Target, a HAD-IA family hydrolase from Gulosibacter: MLDLTVSGLLLDMDGTLVDSNALVEKIWQEFAHRHGLELASILEVSHGRPSIDTVREFLPDADAATHWEERNWIEAQGLASTDGVVEIPGAAEFMTRVDALGIPVSIVTSAPRDLAIKRFDAAGVPFPANAITADDITTGKPDPQPFALGAQLLGLPAGVCAAFEDSGAGLNSARGAGCAAVVVGSYDGPETIGLPRISNWDAVGLESAGEAFRVFTASEA

Starting minibinder: SPIVDRLKDRISILISKLFPRLIARAGREEAERLRQTKRAAYMIIDETEDEEILRAILEALKEALR

This is the structural model for those sequences.
């Protein structure tokens, strides 16, 4: 259940507005094929962890140079393709409504800017004028800097912004900056305790509340 | 450390961009030395846990790629 009154929105990309899981799975399928591994075993552990850790786990007899080269190949595949990239349900319509209401909004993503634009385009989600990307930060999530910079970009105190995130590192980053954090999706780690949650954007309502904006889960709208 | 891990990630990507560029312009013997150097660079970075050293390496690689 969600019901917040805020002056701006700070939105993560991957797992929050854009779903890259099909692309990521396709890349791991190619990795598994190249190394004679079982894809199912890889997918059991790969979600939400650094790809270098997964590579190390599944190539334990290879040296570190091989681990980093394979990890870089995985990253390059993700930059080269947007196959299977789709919106998180309702994200495109939500972002359209945000724009229509003039709600201050910024993307806050760990991805480089050109990759973020490609993924939004592939997913059909409007890319807003304001974004904090990997190119803008010196210390990434879970450090507060990315969300603090997002609030600064909007000209707002972080405390009047809602931050939407799907990951523990992202939620810690948003809370550390002073944002009102909201969990997107099914992640249920300790960082989510006491936070409002949405499954996706389909049931999320927006309305003006004076000079602020109400963001809520609609039960009878 | 999450910060050290992120620095290693960024450095490894820059290594993967720089060395092919150098190798493409090198003769056969120099190209082989560059491939061995690239592998050694990955091994050293993997073992390095000092944040300040990694930040310095990152900045040096950015400058080399400029």
């Amino acid at each position: 259940m969600l019901d917040l009154t805020v002056s701006g929105l700070l939105l993560d990309m991957d797992g929050t507005l854009v779903d890259s899981n099909a692309l990521v799975e396709k890349i791991w399928q190619e990795f598994a094929h190249r190394h004679g591994l079982e894809l199912a075993s890889i997918l059991e552990v790969s979600h939400g962890r650094p790809s270098i850790d997964t590579v190390r786990e599944f190539l334990p007899d290879a040296d570190a140079a091989t681990h980093w080269e394979e990890r870089n190949w995985i990253e390059a595949q993700g930059l080269a393709s947007t196959d299977g990239v789709v919106e998180i349900p309702g994200a495109a319509e939500f972002m359209t409504r945000v724009d229509a209401l003039g709600i201050p909004v910024s993307i806050v993503t760990s991805a480089p800017r050109d990759l973020a634009i490609k993924r939004f385009d592939a997913a059909g989600v409007p890319f807003p004028a304001n974004a904090i990307t990997a190119d803008d930060i010196t210390t990434g999530k879970p450090d507060p800097q990315p969300f603090a910079l997002g609030a600064q970009l909007l000209g707002l105190p972080a405390g009047v912004c809602a931050a939407f995130e799907d990951s523990g590192a992202g939620l810690n980053s948003a809370r550390g900056a002073g944002c009102a954090a909201v969990v997107v999706g099914s992640y249920d780690g300790p960082e989510t305790i006491g936070l409002p949650r949405i499954s996706n954007w389909d049931a999320v309502g927006l309305e003006s509340a004076g000079e602020a904006f109400r963001v809520f889960t609609a039960s009878e709208a | 450390s999450p910060i050290v891990d992120r620095l290693k990630d960024r450095i490894s990507i820059l290594i993967s961009k720089l060395f092919p560029r150098l190798i493409a312009r090198a003769g056969r013997e120099e190209a082989e030395r560059l491939r061995q150097t690239k592998r050694a660079a990955y091994m050293i970075i993997d073992e390095t846990e000092d944040e300040e050293i990694l930040r310095a390496i990152l900045e040096a690689l950015k400058e080399a790629l400029r």

Every structure here is predicted, and every binding outcome is computed from those models rather than measured.

## Candidate 1

The binder takes Ile3Thr, Arg6Phe, Ser12Pro and Met43Gly. Ile3 and Arg6 have no lasting partners. Ser12 rests on target Trp68 and hydrogen-bonds to Asn72, while Met43, in helix 2, covers target Asp63, Ala64 and Ala65.

The candidate is expected to be a stronger binder, and all four mutations carry forward. Phe6 lies along the target loop from Ile137 to Gly140, Thr3 grazes Thr139 and Asp143, Pro12 keeps the Trp68 packing and a backbone hydrogen bond to Asn72, and Gly43 only brushes Ala64. The aromatic ring may give helix 1 a new anchor, though its effect is not isolated.

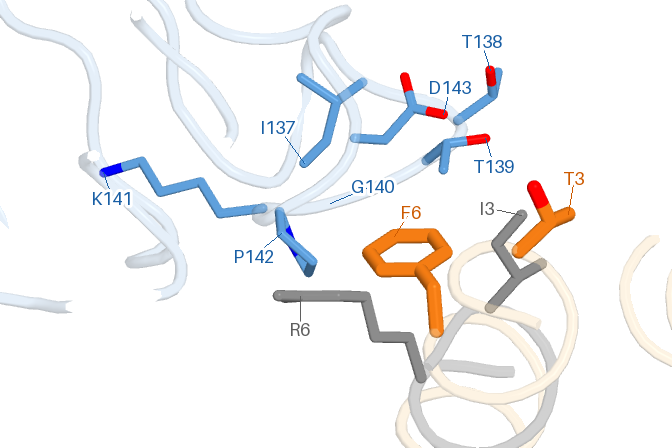
Arg6Phe and Ile3Thr beside target Ile137 to Asp143, with old side chains gray, new ones orange and target residues blue. These views use one predicted model apiece and draw its polar contacts as dashes; the text counts only contacts that most of the models share.

## Candidate 2

Next come Phe6Leu, Ile13Glu, Tyr42Val and Arg55Leu. Phe6 covers the target's Ile137 loop, which Arg55 skims, and Ile13 leans on target Arg71. Tyr42 sits against target Ala65, Trp68 and Glu69, hydrogen-bonding to Glu69 and Asn72.

The set is predicted to be very harmful and is dropped. The binder cannot be placed reliably, perhaps because smaller side chains fail to replace the broad aromatic surfaces.

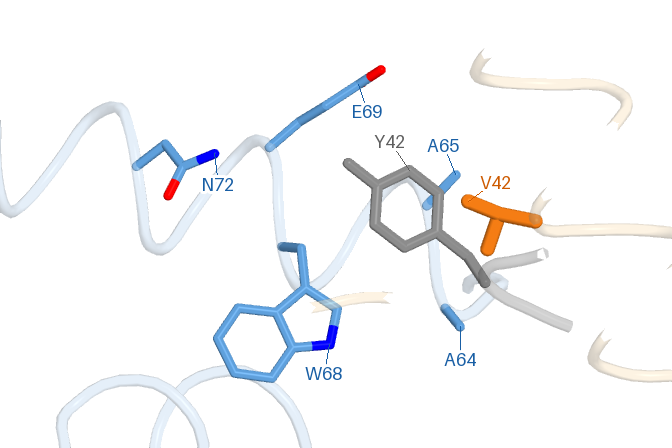
Tyr42Val with target Ala65, Trp68, Glu69 and Asn72.

## Candidate 3

Asp9Tyr, Arg10Lys and Pro12Gln alter helix 1. Asp9 holds target Arg71 through a salt bridge and a backbone hydrogen bond, Arg10 pairs with target Glu75, and Pro12 meets target Trp68 and Asn72.

A much weaker binder is expected, so candidate 1 stays. No dependable binding arrangement emerges. Losing the negative charge facing Arg71 is one plausible cause.

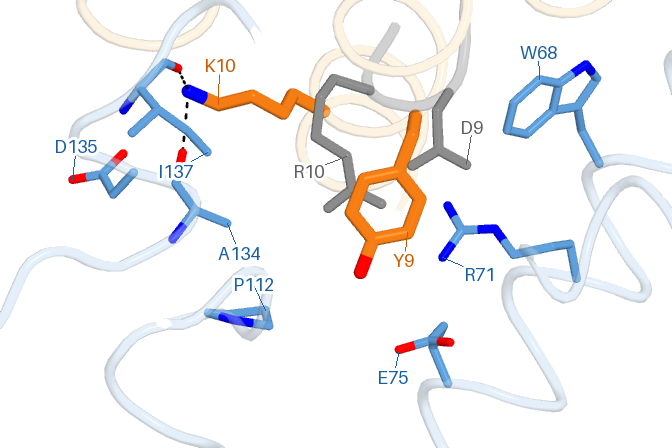
Asp9Tyr and Arg10Lys with target Arg71, Glu75 and Asp135.

## Candidate 4

This candidate combines Asp9Ser, Arg10Gly, Pro12Asp and Lys38Arg. Asp9, Arg10 and Lys38 form salt bridges with target Arg71, Glu75 and Glu69 respectively, and Pro12 rests on target Trp68.

The mutations are predicted to be very harmful, and none is kept. The new contacts are uncertain, but serine and glycine cannot form salt bridges, and glycine may also loosen the helix.

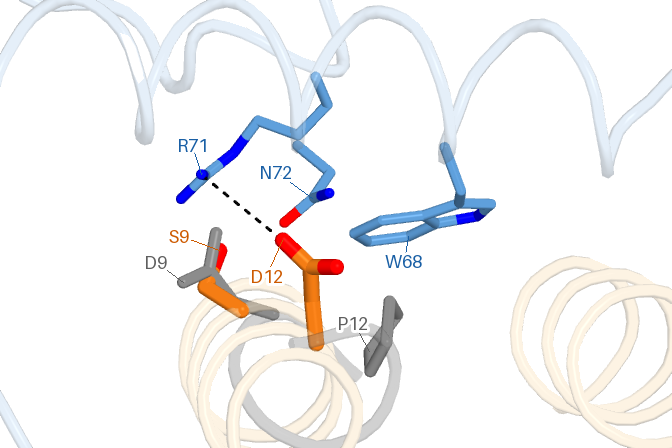
Pro12Asp and Asp9Ser with target Trp68, Arg71 and Asn72.

## Candidate 5

Asp9Glu and Arg10Tyr change the partners of target Arg71 and Glu75. Arg39Ala trims a side chain that pairs with target Asp63, lies on Ala65 and hydrogen-bonds to Thr66.

This is expected to be a far weaker binder and is discarded. Its position on the target is unresolved. Keeping an acid at binder position 9 does not rescue the combination, which may suffer from the lost arginines or glutamate's extra length.

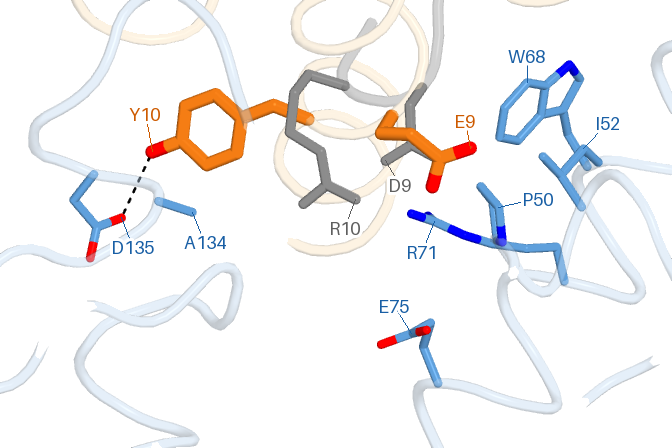
Asp9Glu and Arg10Tyr with target Arg71, Glu75 and Asp135.

## Candidate 6

Phe6Thr, Pro12Asp and Arg39Asn replace residues that meet the target's Ile137 loop, Trp68 and Asp63 respectively.

Together they are predicted to be severely harmful, leaving candidate 1 in place. The model gives no trustworthy complex. Small polar groups probably substitute poorly for ring packing and arginine's long, charged reach.

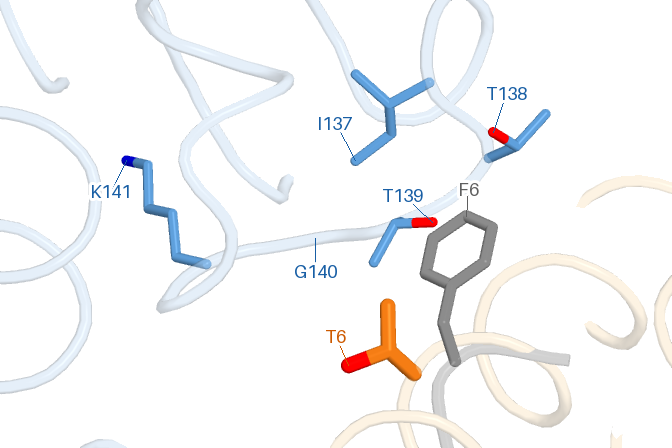
Phe6Thr with target Ile137 to Lys141.

## Candidate 7

The mutations are Lys8Ile, Ile13Lys, Arg39Tyr and Tyr42Leu. Lys8 grazes target Trp68 and Ile13 touches target Arg71, while Arg39 and Tyr42 grip the target between Asp63 and Asn72.

The candidate is expected to be a much weaker binder and is set aside. It finds no convincing placement. Helix 2 loses a charge and a hydrogen-bonding ring, and Lys13 might repel target Arg71.

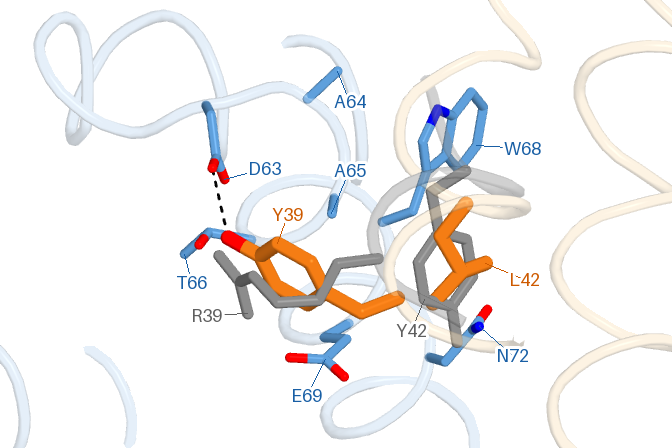
Tyr42Leu and Arg39Tyr with target Asp63, Ala65, Trp68 and Glu69.

## Candidate 8

Asp9Pro and Ile13Asn both face target Arg71, which Asp9 engages by charge and Ile13 by packing.

The pair is predicted to be harmful and is not retained. Pro9 preserves the backbone hydrogen bond and Asn13 hydrogen-bonds to Arg71, but the salt bridge there disappears, as does binder Arg10's with target Glu75. Neutral hydrogen bonding seems not to make up for those charge pairs.

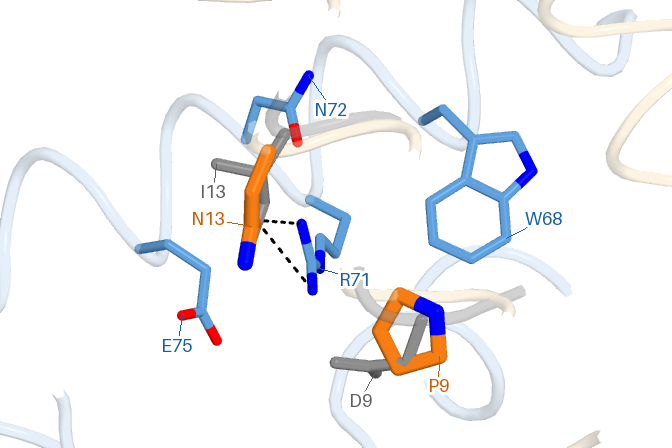
Asp9Pro and Ile13Asn with target Arg71, Asn72 and Glu75.

## Candidate 9

Lys8Thr, Asp9Leu and Arg55His come together. Asp9 pairs with target Arg71, while Lys8 just reaches target Trp68 and Arg55 skims target Thr138 and Thr139.

A far weaker binder is expected, and candidate 1 remains the best design so far. The binder shifts: Leu9 lands on target Arg175, Thr8 and His55 have no stable partners, and the bonds to target Glu75 and Asn72 from Arg10 and Pro12 vanish. This suggests that Asp9 helps position helix 1.

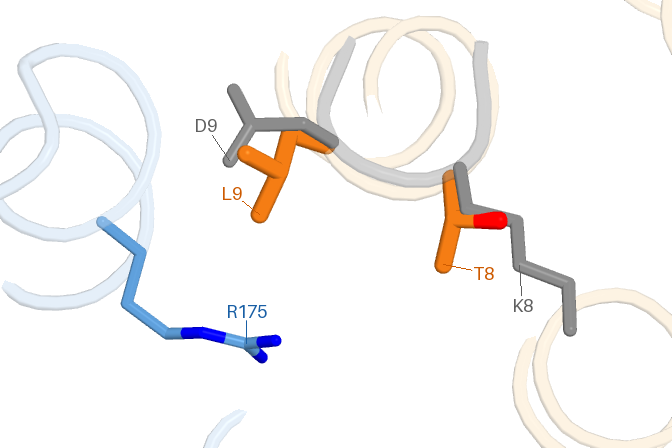
Asp9Leu and Lys8Thr with target Arg175, the old binder overlaid on the new pose.

## Candidate 10

Helix 1 receives Phe6Asn, Lys8Leu, Ile13Gln and Ser16His. Phe6 covers the target's Ile137 loop, Ile13 meets target Arg71, and Lys8 and Ser16 brush target Trp68 and Asn72.

These mutations are predicted to be very harmful and are dropped. Gln13 hydrogen-bonds to target Glu75 and His16 settles against target Asn72, but Leu8 remains peripheral, Asn6 leaves the loop and binder Arg10 loses its salt bridge. The lost loop packing probably outweighs the additions.

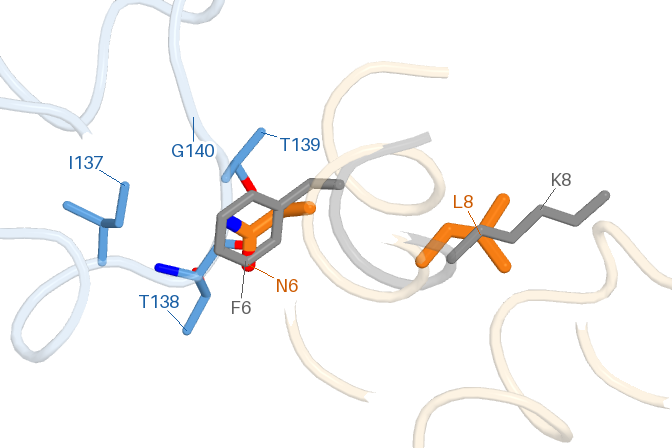
Phe6Asn and Lys8Leu with target Ile137 to Gly140.

## Candidate 11

Ile13Ser replaces a residue lying against target Arg71. Gly43Met restores the starting residue where glycine scarcely reaches target Ala64.

The pair is predicted to be helpful, making this the best design so far. Ser13 hydrogen-bonds to target Arg71 and Glu75, and Met43 again covers target Asp63 to Ala65, although binder Lys38 loses its salt bridge. A small hydroxyl may suit the charged patch, and methionine supplies packing that glycine lacks. Either could account for the gain.

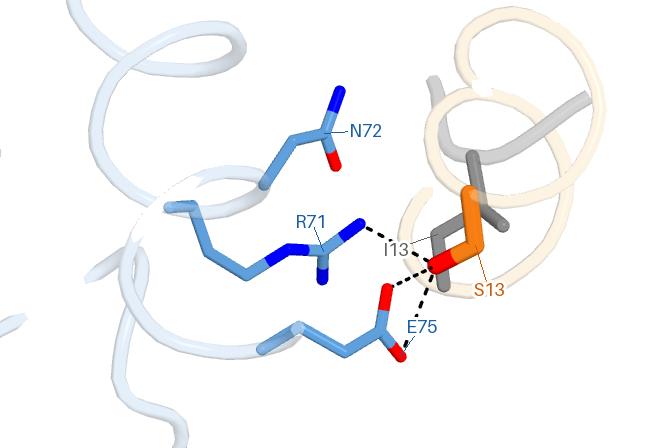
Ile13Ser with target Arg71, Asn72 and Glu75.

## Candidate 12

Ile23Arg, Lys38Glu and Arg55Lys follow. Ile23 has no lasting target contact, Lys38 now only grazes target Glu69, and Arg55, in helix 3, hydrogen-bonds to target Thr138.

The result is expected to be a stronger binder, and all three mutations carry forward. None of the new residues touches the target consistently, so the contacts do not explain the improvement.

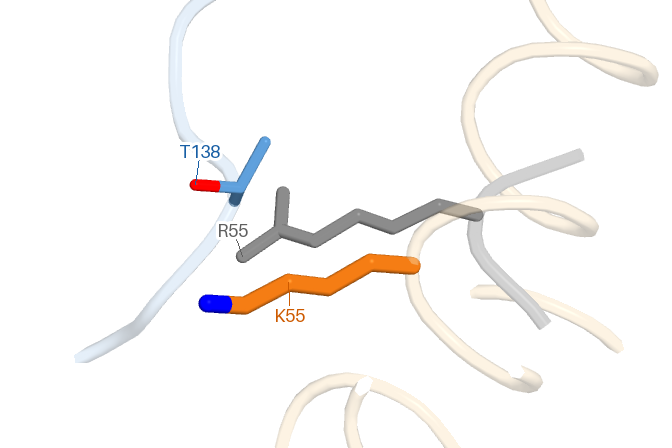
Arg55Lys with target Thr138.

## Candidate 13

Met43Ile and Asp46Tyr alter helix 2. Met43 spans target Asp63 to Ala65. Asp46 forms a salt bridge with target Arg56, nestles against Ala64 and Trp68, and hydrogen-bonds to Trp68.

The combination is predicted to be very harmful, so candidate 12 stays. Ile43 reaches only Ala65, while Tyr46 lies against Arg56 and Ala64 without the salt bridge or Trp68 contact. Added bulk appears to be a poor substitute for aspartate's polar bonds, and isoleucine's shorter reach may also matter.

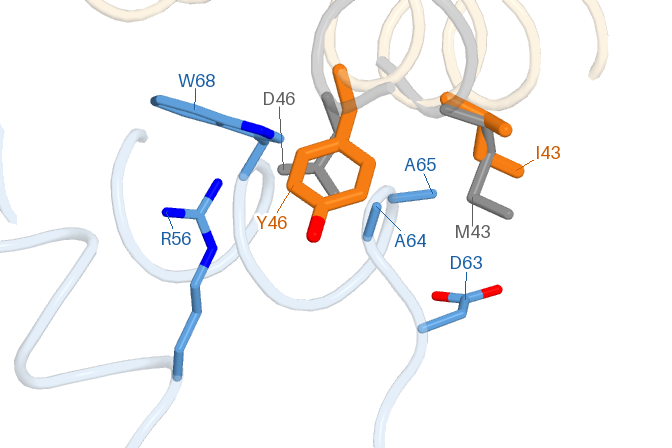
Asp46Tyr and Met43Ile with target Arg56, Ala64, Ala65 and Trp68.

## Candidate 14

Phe6Arg and Pro12Asn replace the ring on the target's Ile137 loop and the proline meeting target Trp68 and Asn72.

This candidate is expected to be a weaker binder and is not kept. Arg6 touches only target Thr138 and Thr139, and Asn12 retains Trp68 but loses Asn72. The binder moves, bringing its Asp9 to target Arg56 and near the like-charged Asp53. Phe6, Pro12 or both likely keep helix 1 aligned.

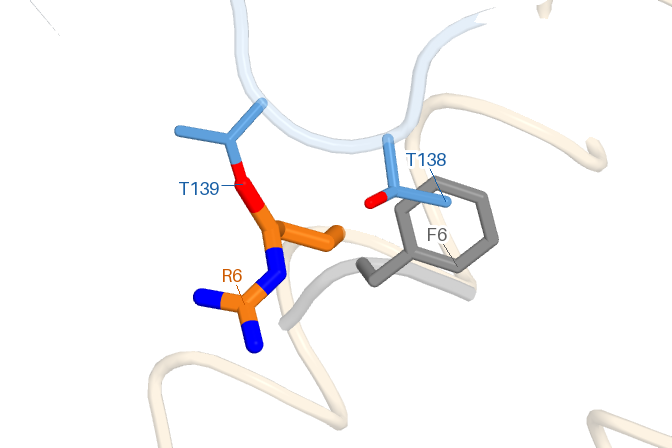
Phe6Arg with target Thr138 and Thr139, the old binder overlaid on the new pose.

## Candidate 15

The mutations are Thr3Ile, Pro12Asn, Ser13Glu and Asp46Glu. On the target, Thr3 meets Thr139, Pro12 meets Trp68 and Asn72, Ser13 bonds to Arg71 and Glu75, and Asp46 holds Arg56 and Trp68.

The set is predicted to be strongly harmful and is discarded. The binder shifts, its Asp9 again moving to target Arg56. Ile3 loses contact, Asn12 and Glu13 rest on target Trp68, and Glu46 keeps only target Ala64. Side-chain length may matter alongside charge at position 46, though the other mutations cloud that reading.

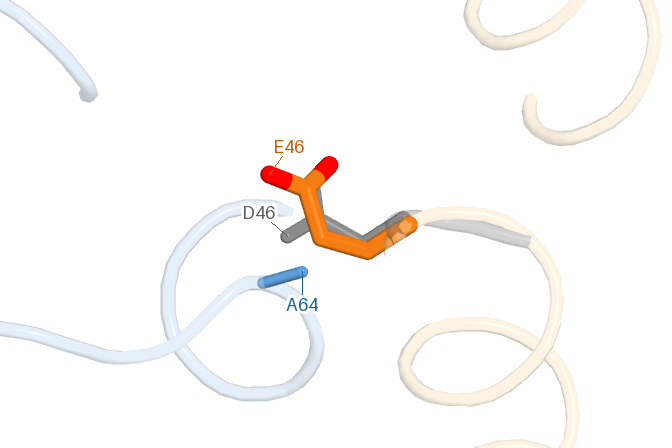
Asp46Glu with target Ala64, the old binder overlaid on the new pose.

## What the predictions favor

Candidate 12 is the best overall, expected to be a much stronger binder than the start: SPTVDFLKDRIPSLISKLFPRLRARAGREEAERLRQTERAAYMIIDETEDEEILKAILEALKEALR

It carries Ile3Thr, Arg6Phe, Ser12Pro, Ile13Ser, Ile23Arg, Lys38Glu and Arg55Lys.

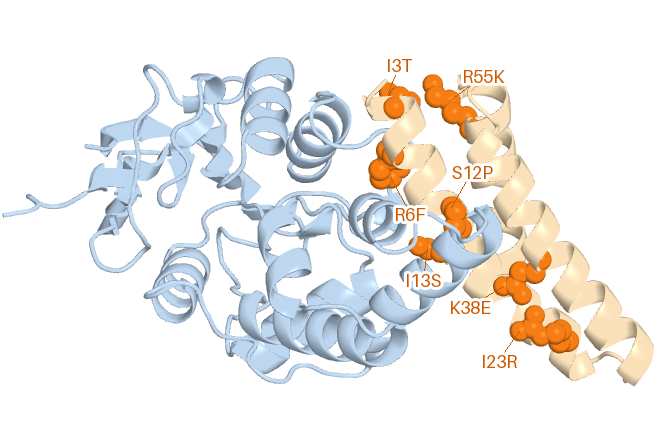
The final complex, with the target pale blue, the binder pale orange and side chains that differ from the start as orange spheres.

On binder helix 1, the predictions favor aromatic Phe6 against target Ile137 to Gly140, a loop also held by binder Thr3, Leu58 and Lys62. They favor a short acid, Asp9, opposite target Arg71, compact Pro12 against target Trp68, and small, polar Ser13 between target Arg71 and Glu75. Binder Arg10 ends up paired with target Asp135.

On helix 2, they favor positive Arg39 for target Asp63 and Glu69, Tyr42's ring and hydroxyl for target Trp68 and Asn72, flexible Met43 over target Asp63 to Ala65, and short, acidic Asp46 for target Arg56 and Trp68.

Because every candidate changes several residues, these preferences are inferences. The predictions argue against removing the aromatic rings at binder positions 6 and 42, replacing Pro12, or neutralizing or lengthening the aspartates at 9 and 46.